A tryptophan in a surface loop is the landmark of this site on a GNAT-family acetyltransferase from Rhodobacterales. The site also takes in a helix and strands bearing acidic residues, and the binder is a nanobody. All structures and outcomes here are computed predictions, not laboratory measurements.

Target: MTRLTTKRLVLRAAREEDLAPLFAIFSDPRAMRYWSSPPHKNAEETRPIVENLKADGPRSYFVFDHNETVIGLGGVHSGSEIGYLLHPDFWGKGLASEALGAIISHFWATTDVPQITADVDPRNTGSVMLLTRLGFQVSGFARDTFCISGEWSDSVYFSLQRPAKASCTPPT

Starting nanobody: QLQLVESGGGLVQAGGSLRLSCTASGSTDGSGWFRQGPGKEREFVAYIDGEYGTPYYADSVKGRFTISRDNAKNTLYLQMNSLKSEDTAVYYCAAIRGPRSFLIVWGKGTRVTVSS

Here is the predicted structure of the unmutated complex.
Amino acid sequence: MTRLTTKRLVLRAAREEDLAPLFAIFSDPRAMRYWSSPPHKNAEETRPIVENLKADGPRSYFVFDHNETVIGLGGVHSGSEIGYLLHPDFWGKGLASEALGAIISHFWATTDVPQITADVDPRNTGSVMLLTRLGFQVSGFARDTFCISGEWSDSVYFSLQRPAKASCTPPT
Amino acid sequence: QLQLVESGGGLVQAGGSLRLSCTASGSTDGSGWFRQGPGKEREFVAYIDGEYGTPYYADSVKGRFTISRDNAKNTLYLQMNSLKSEDTAVYYCAAIRGPRSFLIVWGKGTRVTVSS
Repeated sequence: MTRLTTKRLVLRAAREEDLAPLFAIFSDPRAMRYWSSPPHKNAEETRPIVENLKADGPRSYFVFDHNETVIGLGGVHSGSEIGYLLHPDFWGKGLASEALGAIISHFWATTDVPQITADVDPRNTGSVMLLTRLGFQVSGFARDTFCISGEWSDSVYFSLQRPAKASCTPPT
Repeated sequence: QLQLVESGGGLVQAGGSLRLSCTASGSTDGSGWFRQGPGKEREFVAYIDGEYGTPYYADSVKGRFTISRDNAKNTLYLQMNSLKSEDTAVYYCAAIRGPRSFLIVWGKGTRVTVSS
């Protein structure tokens, strides 16, 4: 069972008891402001996410366990797209950067995928700054890519290329 | 946009069997079945991970229902055996797909009625 440990976090598969703290995040309008769906109205709307994250096996997507409670989730899904969500009470503490840094390193070590991509609402300046700090570069832009509750939003696309292996001697 | 279409619902006697199908218009990161009985909230039935195919079941259906997937046809199945009157519900297919992680798409549902 894949598990990553950082300074403050354990990144792991979901458990049944994680439904309540995950629902607290998915029902929070602040957390969901720039997400791909409206806030969840009840815990059973969150359950597909919990069941998807319980899967046993190799993984690139995790719940973020902070002091034995889940405060977020994130990782690489659909083969190459990174995403995350963090409870608003934990913003501004470097926790998302800490989690995603470990996830990216793990992804490079366990796959041959040449790049990681992201799709971010450009108004989500926190995520834009985070991805930039992690070394992502803008790769594109599209208007009106999502319509959530009657409101259109744009996408800024990012990419992070797999690092080149350092050479100790020049090729001949 | 991803679309899900359920089929296979109907009337069946208690103890009988029924197979539901859900055809997706494209690939998914995972998919499952949910149901809503008369006067009840929607509840989880079964889920299968799109990448590894690991099935999960609600306790009330373990041993009686089997979820499976045909990736070539983008079709999710629910084989329901030993049906009980408590299984009477509208059954909904749900799927998760990016972009921006964890977009949940729901089908319109198919009705299952278990009699006697």

Numbering runs sequentially along each chain, not by an antibody scheme. Each step mutates the working design, the best nanobody so far, in or beside its binding loops, CDR1 to CDR3.

## Step 1

Q: What does Y52D/I96D/G98S do to the starting design?

A: Predicted affinity falls sharply. Binder Tyr52 in CDR2 originally rests on target Pro58, and binder Ile96 in CDR3 covers Pro48, Ile49 and Asn52 of the target helix. The variant cannot be placed reliably, plausibly because aspartates are costly to bury against largely nonpolar surfaces.

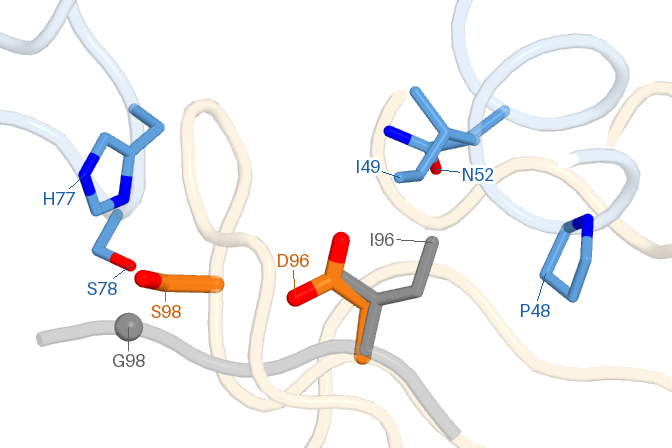
I96D and G98S, overlaid on the earlier pose, with old side chains gray, new ones orange, and target Pro48, Ile49 and His77 blue. Each close-up shows one of several predicted models, with close polar atoms joined by dashes; a bond that most other predictions lack is treated as absent in the text.

## Step 2

Q: How does D29Y/Y52L/R100Y fare?

A: It ranks far lower, with no dependable binding geometry. In the working design, binder Asp29 hydrogen-bonds to target Ser78, while Arg100 in CDR3 forms a salt bridge with target Asp119. Losing that charge pairing is a likely cost, though the other mutations may contribute.

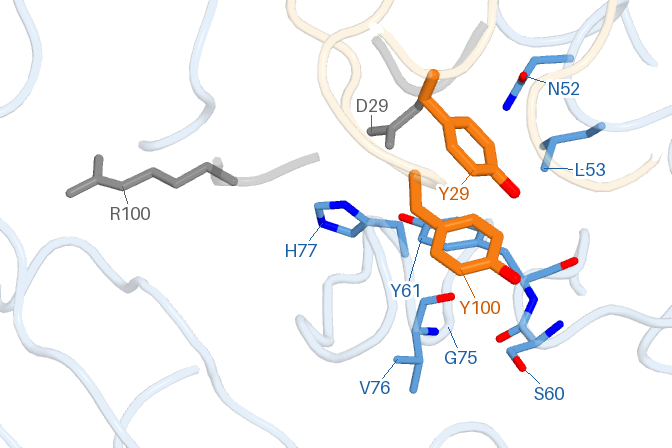
R100Y and D29Y, overlaid on the earlier pose, with target Asn52, Tyr61 and His77.

## Step 3

Q: Where does Y47K/F102I/L103S rank?

A: It ranks lower, and its placement is uncertain. Binder Tyr47, at the start of CDR2, originally lies across target Pro48, Glu51 and Asn52. In CDR3, Phe102 sits in a hydrophobic patch that includes target Trp35, and Leu103 meets target Ser36. Lysine and serine may be too polar to replace the packing at their positions.

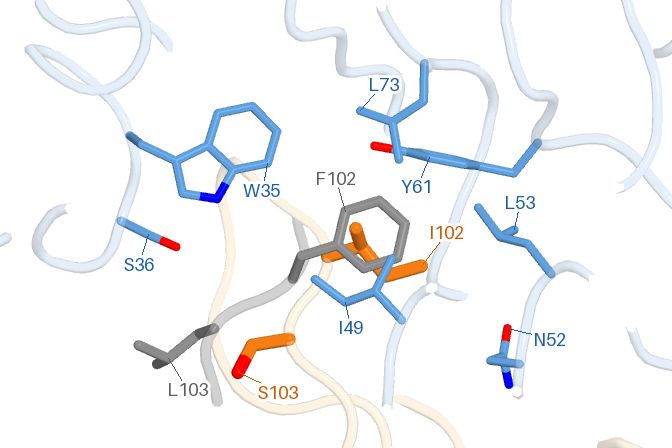
F102I and L103S with target Trp35, Ser36 and Tyr61.

## Step 4

Q: Is Y47L/D49T/L103I favorable or unfavorable?

A: It is computed to be strongly unfavorable. Binder Tyr47 and Asp49 originally touch the target helix, the latter at target Ala55, and the variant has no trustworthy pose to compare. Leucine may cover the helix less well than a flat ring.

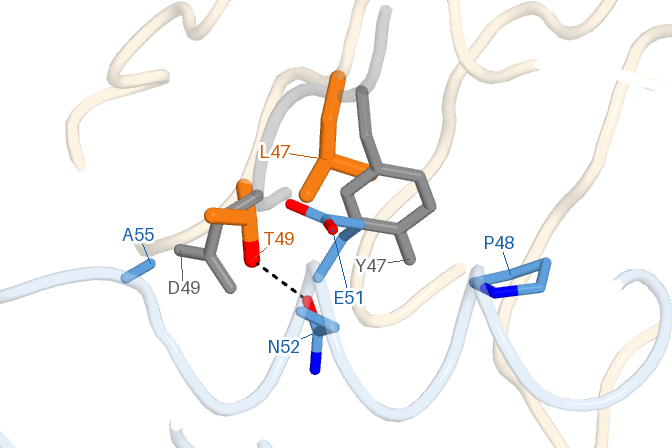
Y47L and D49T with target Pro48, Glu51, Asn52 and Ala55.

## Step 5

Q: What follows from Y47F/F102I/L103Y?

A: Predicted affinity rises sharply, and this becomes the working design. Binder Phe47 keeps the helix packing without tyrosine's hydrogen bond to target Asn52, which now bonds to the backbone of binder Gly50. Binder Ile102 nestles against target Ile49, Tyr61 and His77 and gains a backbone hydrogen bond to target Trp35, while binder Tyr103 stays on target Ser36. The loops may seat better overall, despite some lost contacts, but no single mutation can take the credit.

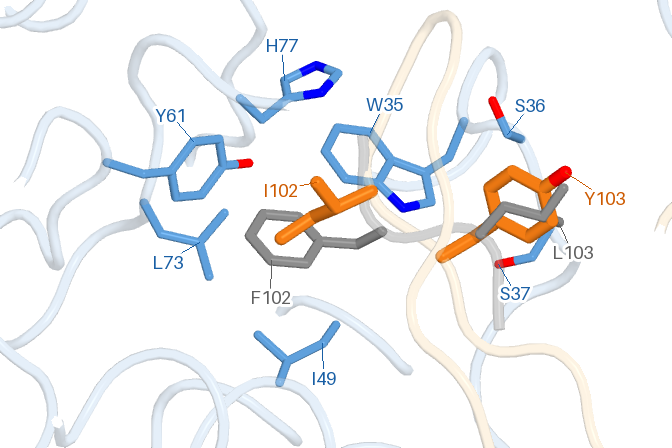
F102I and L103Y with target Trp35, Ser36, Tyr61 and His77.

## Step 6

Q: How does G30Y/R100N/Y103R compare with the new working design?

A: It is a much poorer predicted binder, with no clear docking arrangement. Asparagine lacks the reach and charge that link binder Arg100 to target Asp119, a probable cost. Binder Gly30 in CDR1, which only grazes target Asn52, may also lack room for a ring.

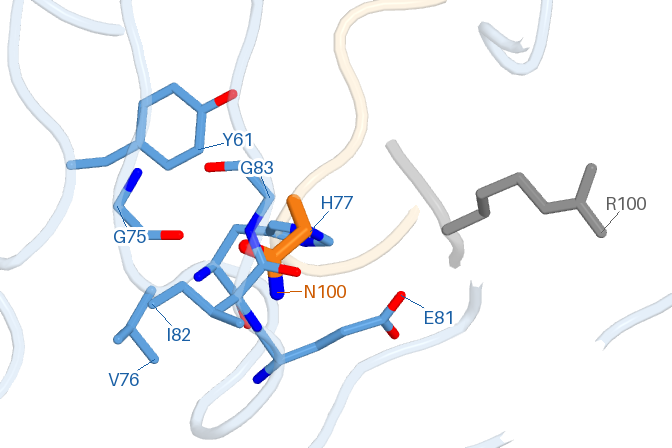
R100N, overlaid on the earlier pose, with target Tyr61, His77 and Glu81.

## Step 7

Q: What is the effect of G30E/S101L/I102R?

A: It is predicted to weaken binding greatly, and no reliable pose emerges. Binder Ser101 hydrogen-bonds to target Ser36 through a hydroxyl that leucine lacks. Arginine at binder position 102 would also bring charge into a mostly hydrophobic patch, so either change could be responsible.

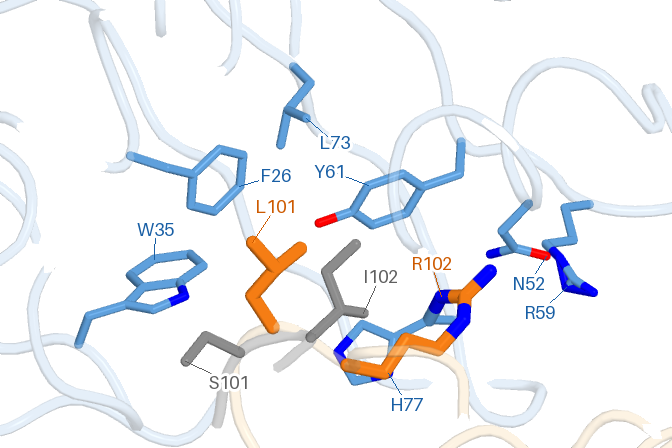
S101L and I102R with target Trp35, Arg59, Tyr61 and His77.

## Step 8

Q: Which way does Y52F/R100G/I104L move the ranking?

A: It ranks far lower, leaving the interface undefined. Two mutations are conservative: binder Tyr52 loses its hydroxyl, and binder Ile104, on target Pro48 and Ile49, changes its branching. Removing the whole side chain of binder Arg100, and with it the salt bridge, seems the likelier cause.

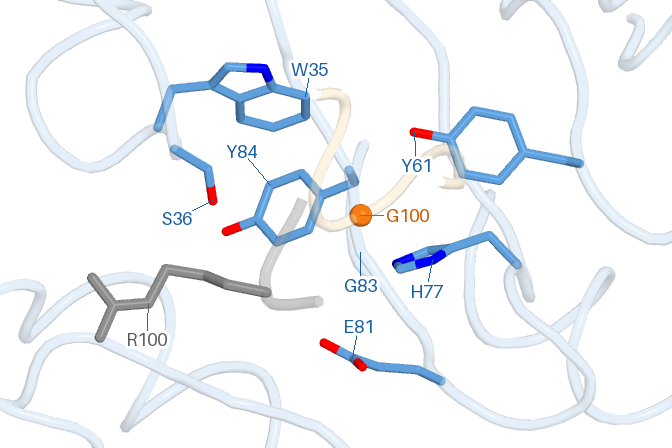
R100G, overlaid on the earlier pose, with target Trp35, His77 and Glu81.

## Step 9

Q: What happens with G30N/Y52V/Y56A?

A: Predicted affinity falls steeply. Binder Asn30 gains a hydrogen bond to target Asn52, but binder Val52 touches target Pro58 without tyrosine's bond to its backbone. Binder Ala56 gives up both the packing against target Lys54 and the bond to the backbone of target Ala55. These losses appear to outweigh the gain.

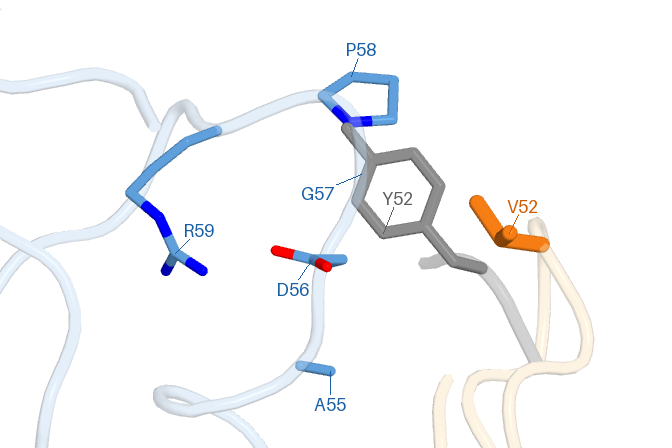
Y52V with target Ala55, Gly57 and Pro58.

## Step 10

Q: How does the design respond to D29E/G98S/P99S?

A: It ranks higher, and all three mutations join the working design. Binder Ser98 now presses against target His77, which glycine only brushed. Binder Ser99 meets target Phe146 in place of the earlier backbone bond to target Ser36, while binder Glu29 stays peripheral. Small serines may help CDR3 settle, although the mutations are not tested separately.

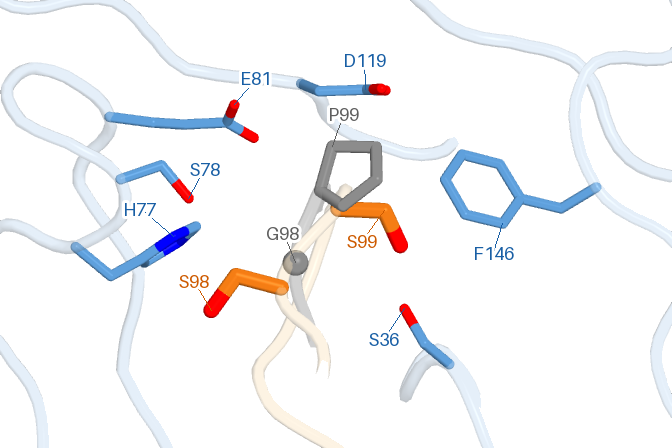
P99S and G98S with target Ser36, His77 and Phe146.

## Step 11

Q: What does S98H/R100Y/I102Y bring?

A: It is computed to be highly unfavorable, with no credible placement. Rings at binder positions 98 and 102 may crowd target His77, which both existing residues touch. Binder Tyr100 also cannot supply the positive partner for target Asp119.

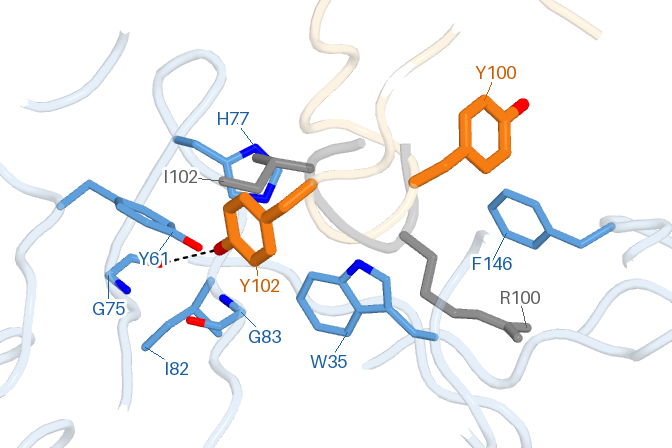
R100Y and I102Y with target Trp35, Tyr61, His77 and Phe146.

## Step 12

Q: Where does I96R/S98Y/Y103L land?

A: It ranks far below the working design, and its new contacts cannot be read reliably. Arginine puts a charge where binder Ile96 covers target Pro48 and Ile49, and binder Tyr98 may be too bulky beside target His77. Binder Leu103 is less suspect, since the starting design accommodates it.

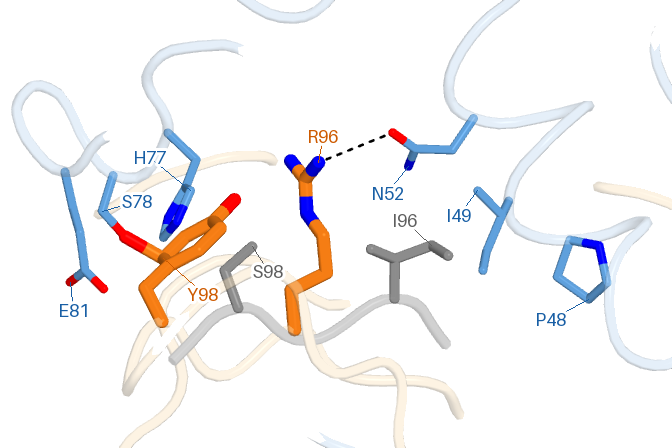
S98Y and I96R with target Pro48, Ile49 and His77.

## Step 13

Q: Does predicted affinity rise or fall with Y52L/T54N/S101R?

A: It falls a long way. Binder Arg101 reaches the backbone of target Tyr34 but gives up serine's hydrogen bonds to target Ser36. Binder Leu52 still touches target Pro58 without bonding to it, and binder Asn54 makes no lasting contact. The new interactions apparently do not replace the old ones.

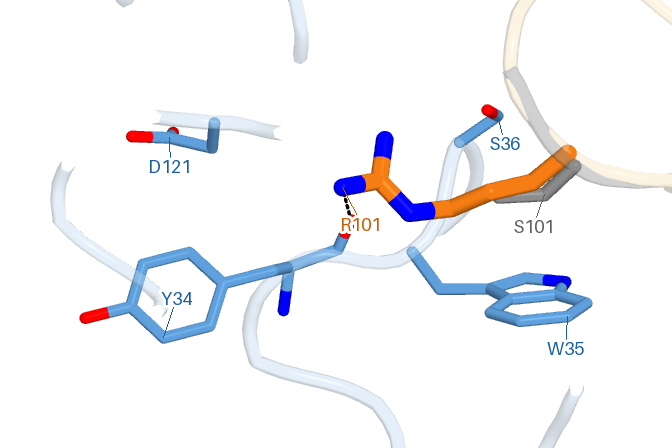
S101R with target Tyr34, Trp35, Ser36 and Asp121.

## Step 14

Q: What comes of G30S/F47Y/I96D?

A: The variant is a far poorer predicted binder, without a settled pose. Binder Tyr47 already fits the helix in the starting design, so suspicion falls more on binder Asp96, a charge facing nonpolar target Pro48 and Ile49. Serine might also disturb the backbone bond from binder Gly30 to target Asn52.

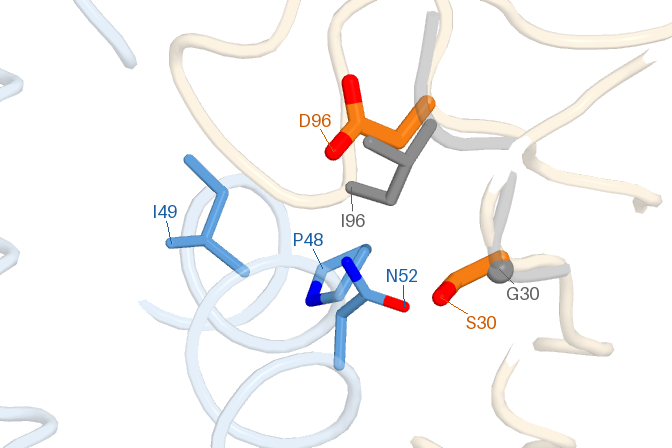
I96D and G30S, overlaid on the earlier pose, with target Pro48, Ile49 and Asn52.

## Step 15

Q: How does G30I/Y52F/S98E turn out?

A: It is predicted to weaken binding markedly, and the pose is unresolved. Binder Phe52 lacks the hydroxyl for bonding to the backbone of target Pro58. Larger residues at binder positions 30 and 98 may also fit poorly against target Asn52 and His77.

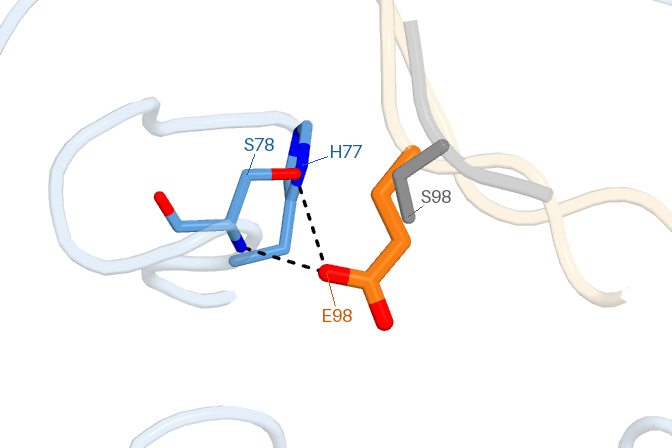
S98E with target His77 and Ser78.

## What the predictions favor

The best design overall comes from step 10. It carries D29E/Y47F/G98S/P99S/F102I/L103Y and ranks far higher than the start.

Final nanobody: QLQLVESGGGLVQAGGSLRLSCTASGSTEGSGWFRQGPGKEREFVAFIDGEYGTPYYADSVKGRFTISRDNAKNTLYLQMNSLKSEDTAVYYCAAIRSSRSIYIVWGKGTRVTVSS

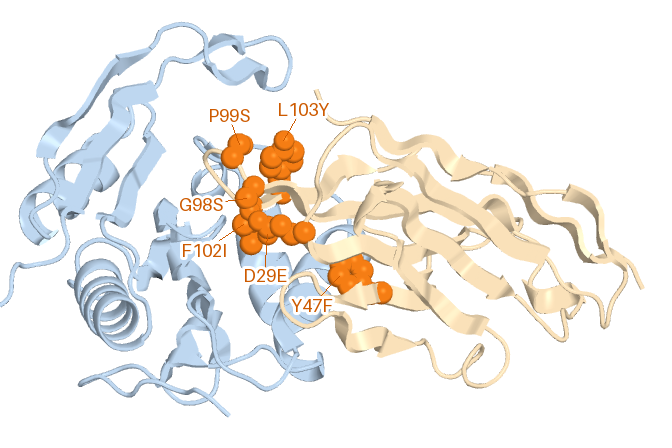
The final complex, with the target pale blue, the binder pale orange, and side chains that differ from the start as orange spheres.

Because the mutations come in groups, preferences at single positions are inferences. Along the target helix, the predictions favor a nonpolar binder face made of Phe47, Ile96 and Ile104, supported by Phe34, Phe44 and Trp106. Binder Gly30 and Gly50 offer backbone hydrogen bonds to target Asn52. Near the end of the helix, binder Tyr52 and Tyr56 combine ring packing with hydrogen bonds to the target backbone.

In CDR3, the favored pattern is small serines at 98 and 99, Arg100 paired with target Asp119, and Ser101 bonded to target Ser36. Binder Ile102 supplies a compact hydrophobic side chain against target Tyr61 and His77, and binder Tyr103 covers target Ser36.

The predictions disfavor designs that put charge at binder positions 96 or 102, enlarge positions 30 or 101, go beyond serine's size at 98, remove the ring at 47, or replace Tyr52, Tyr56 or Arg100.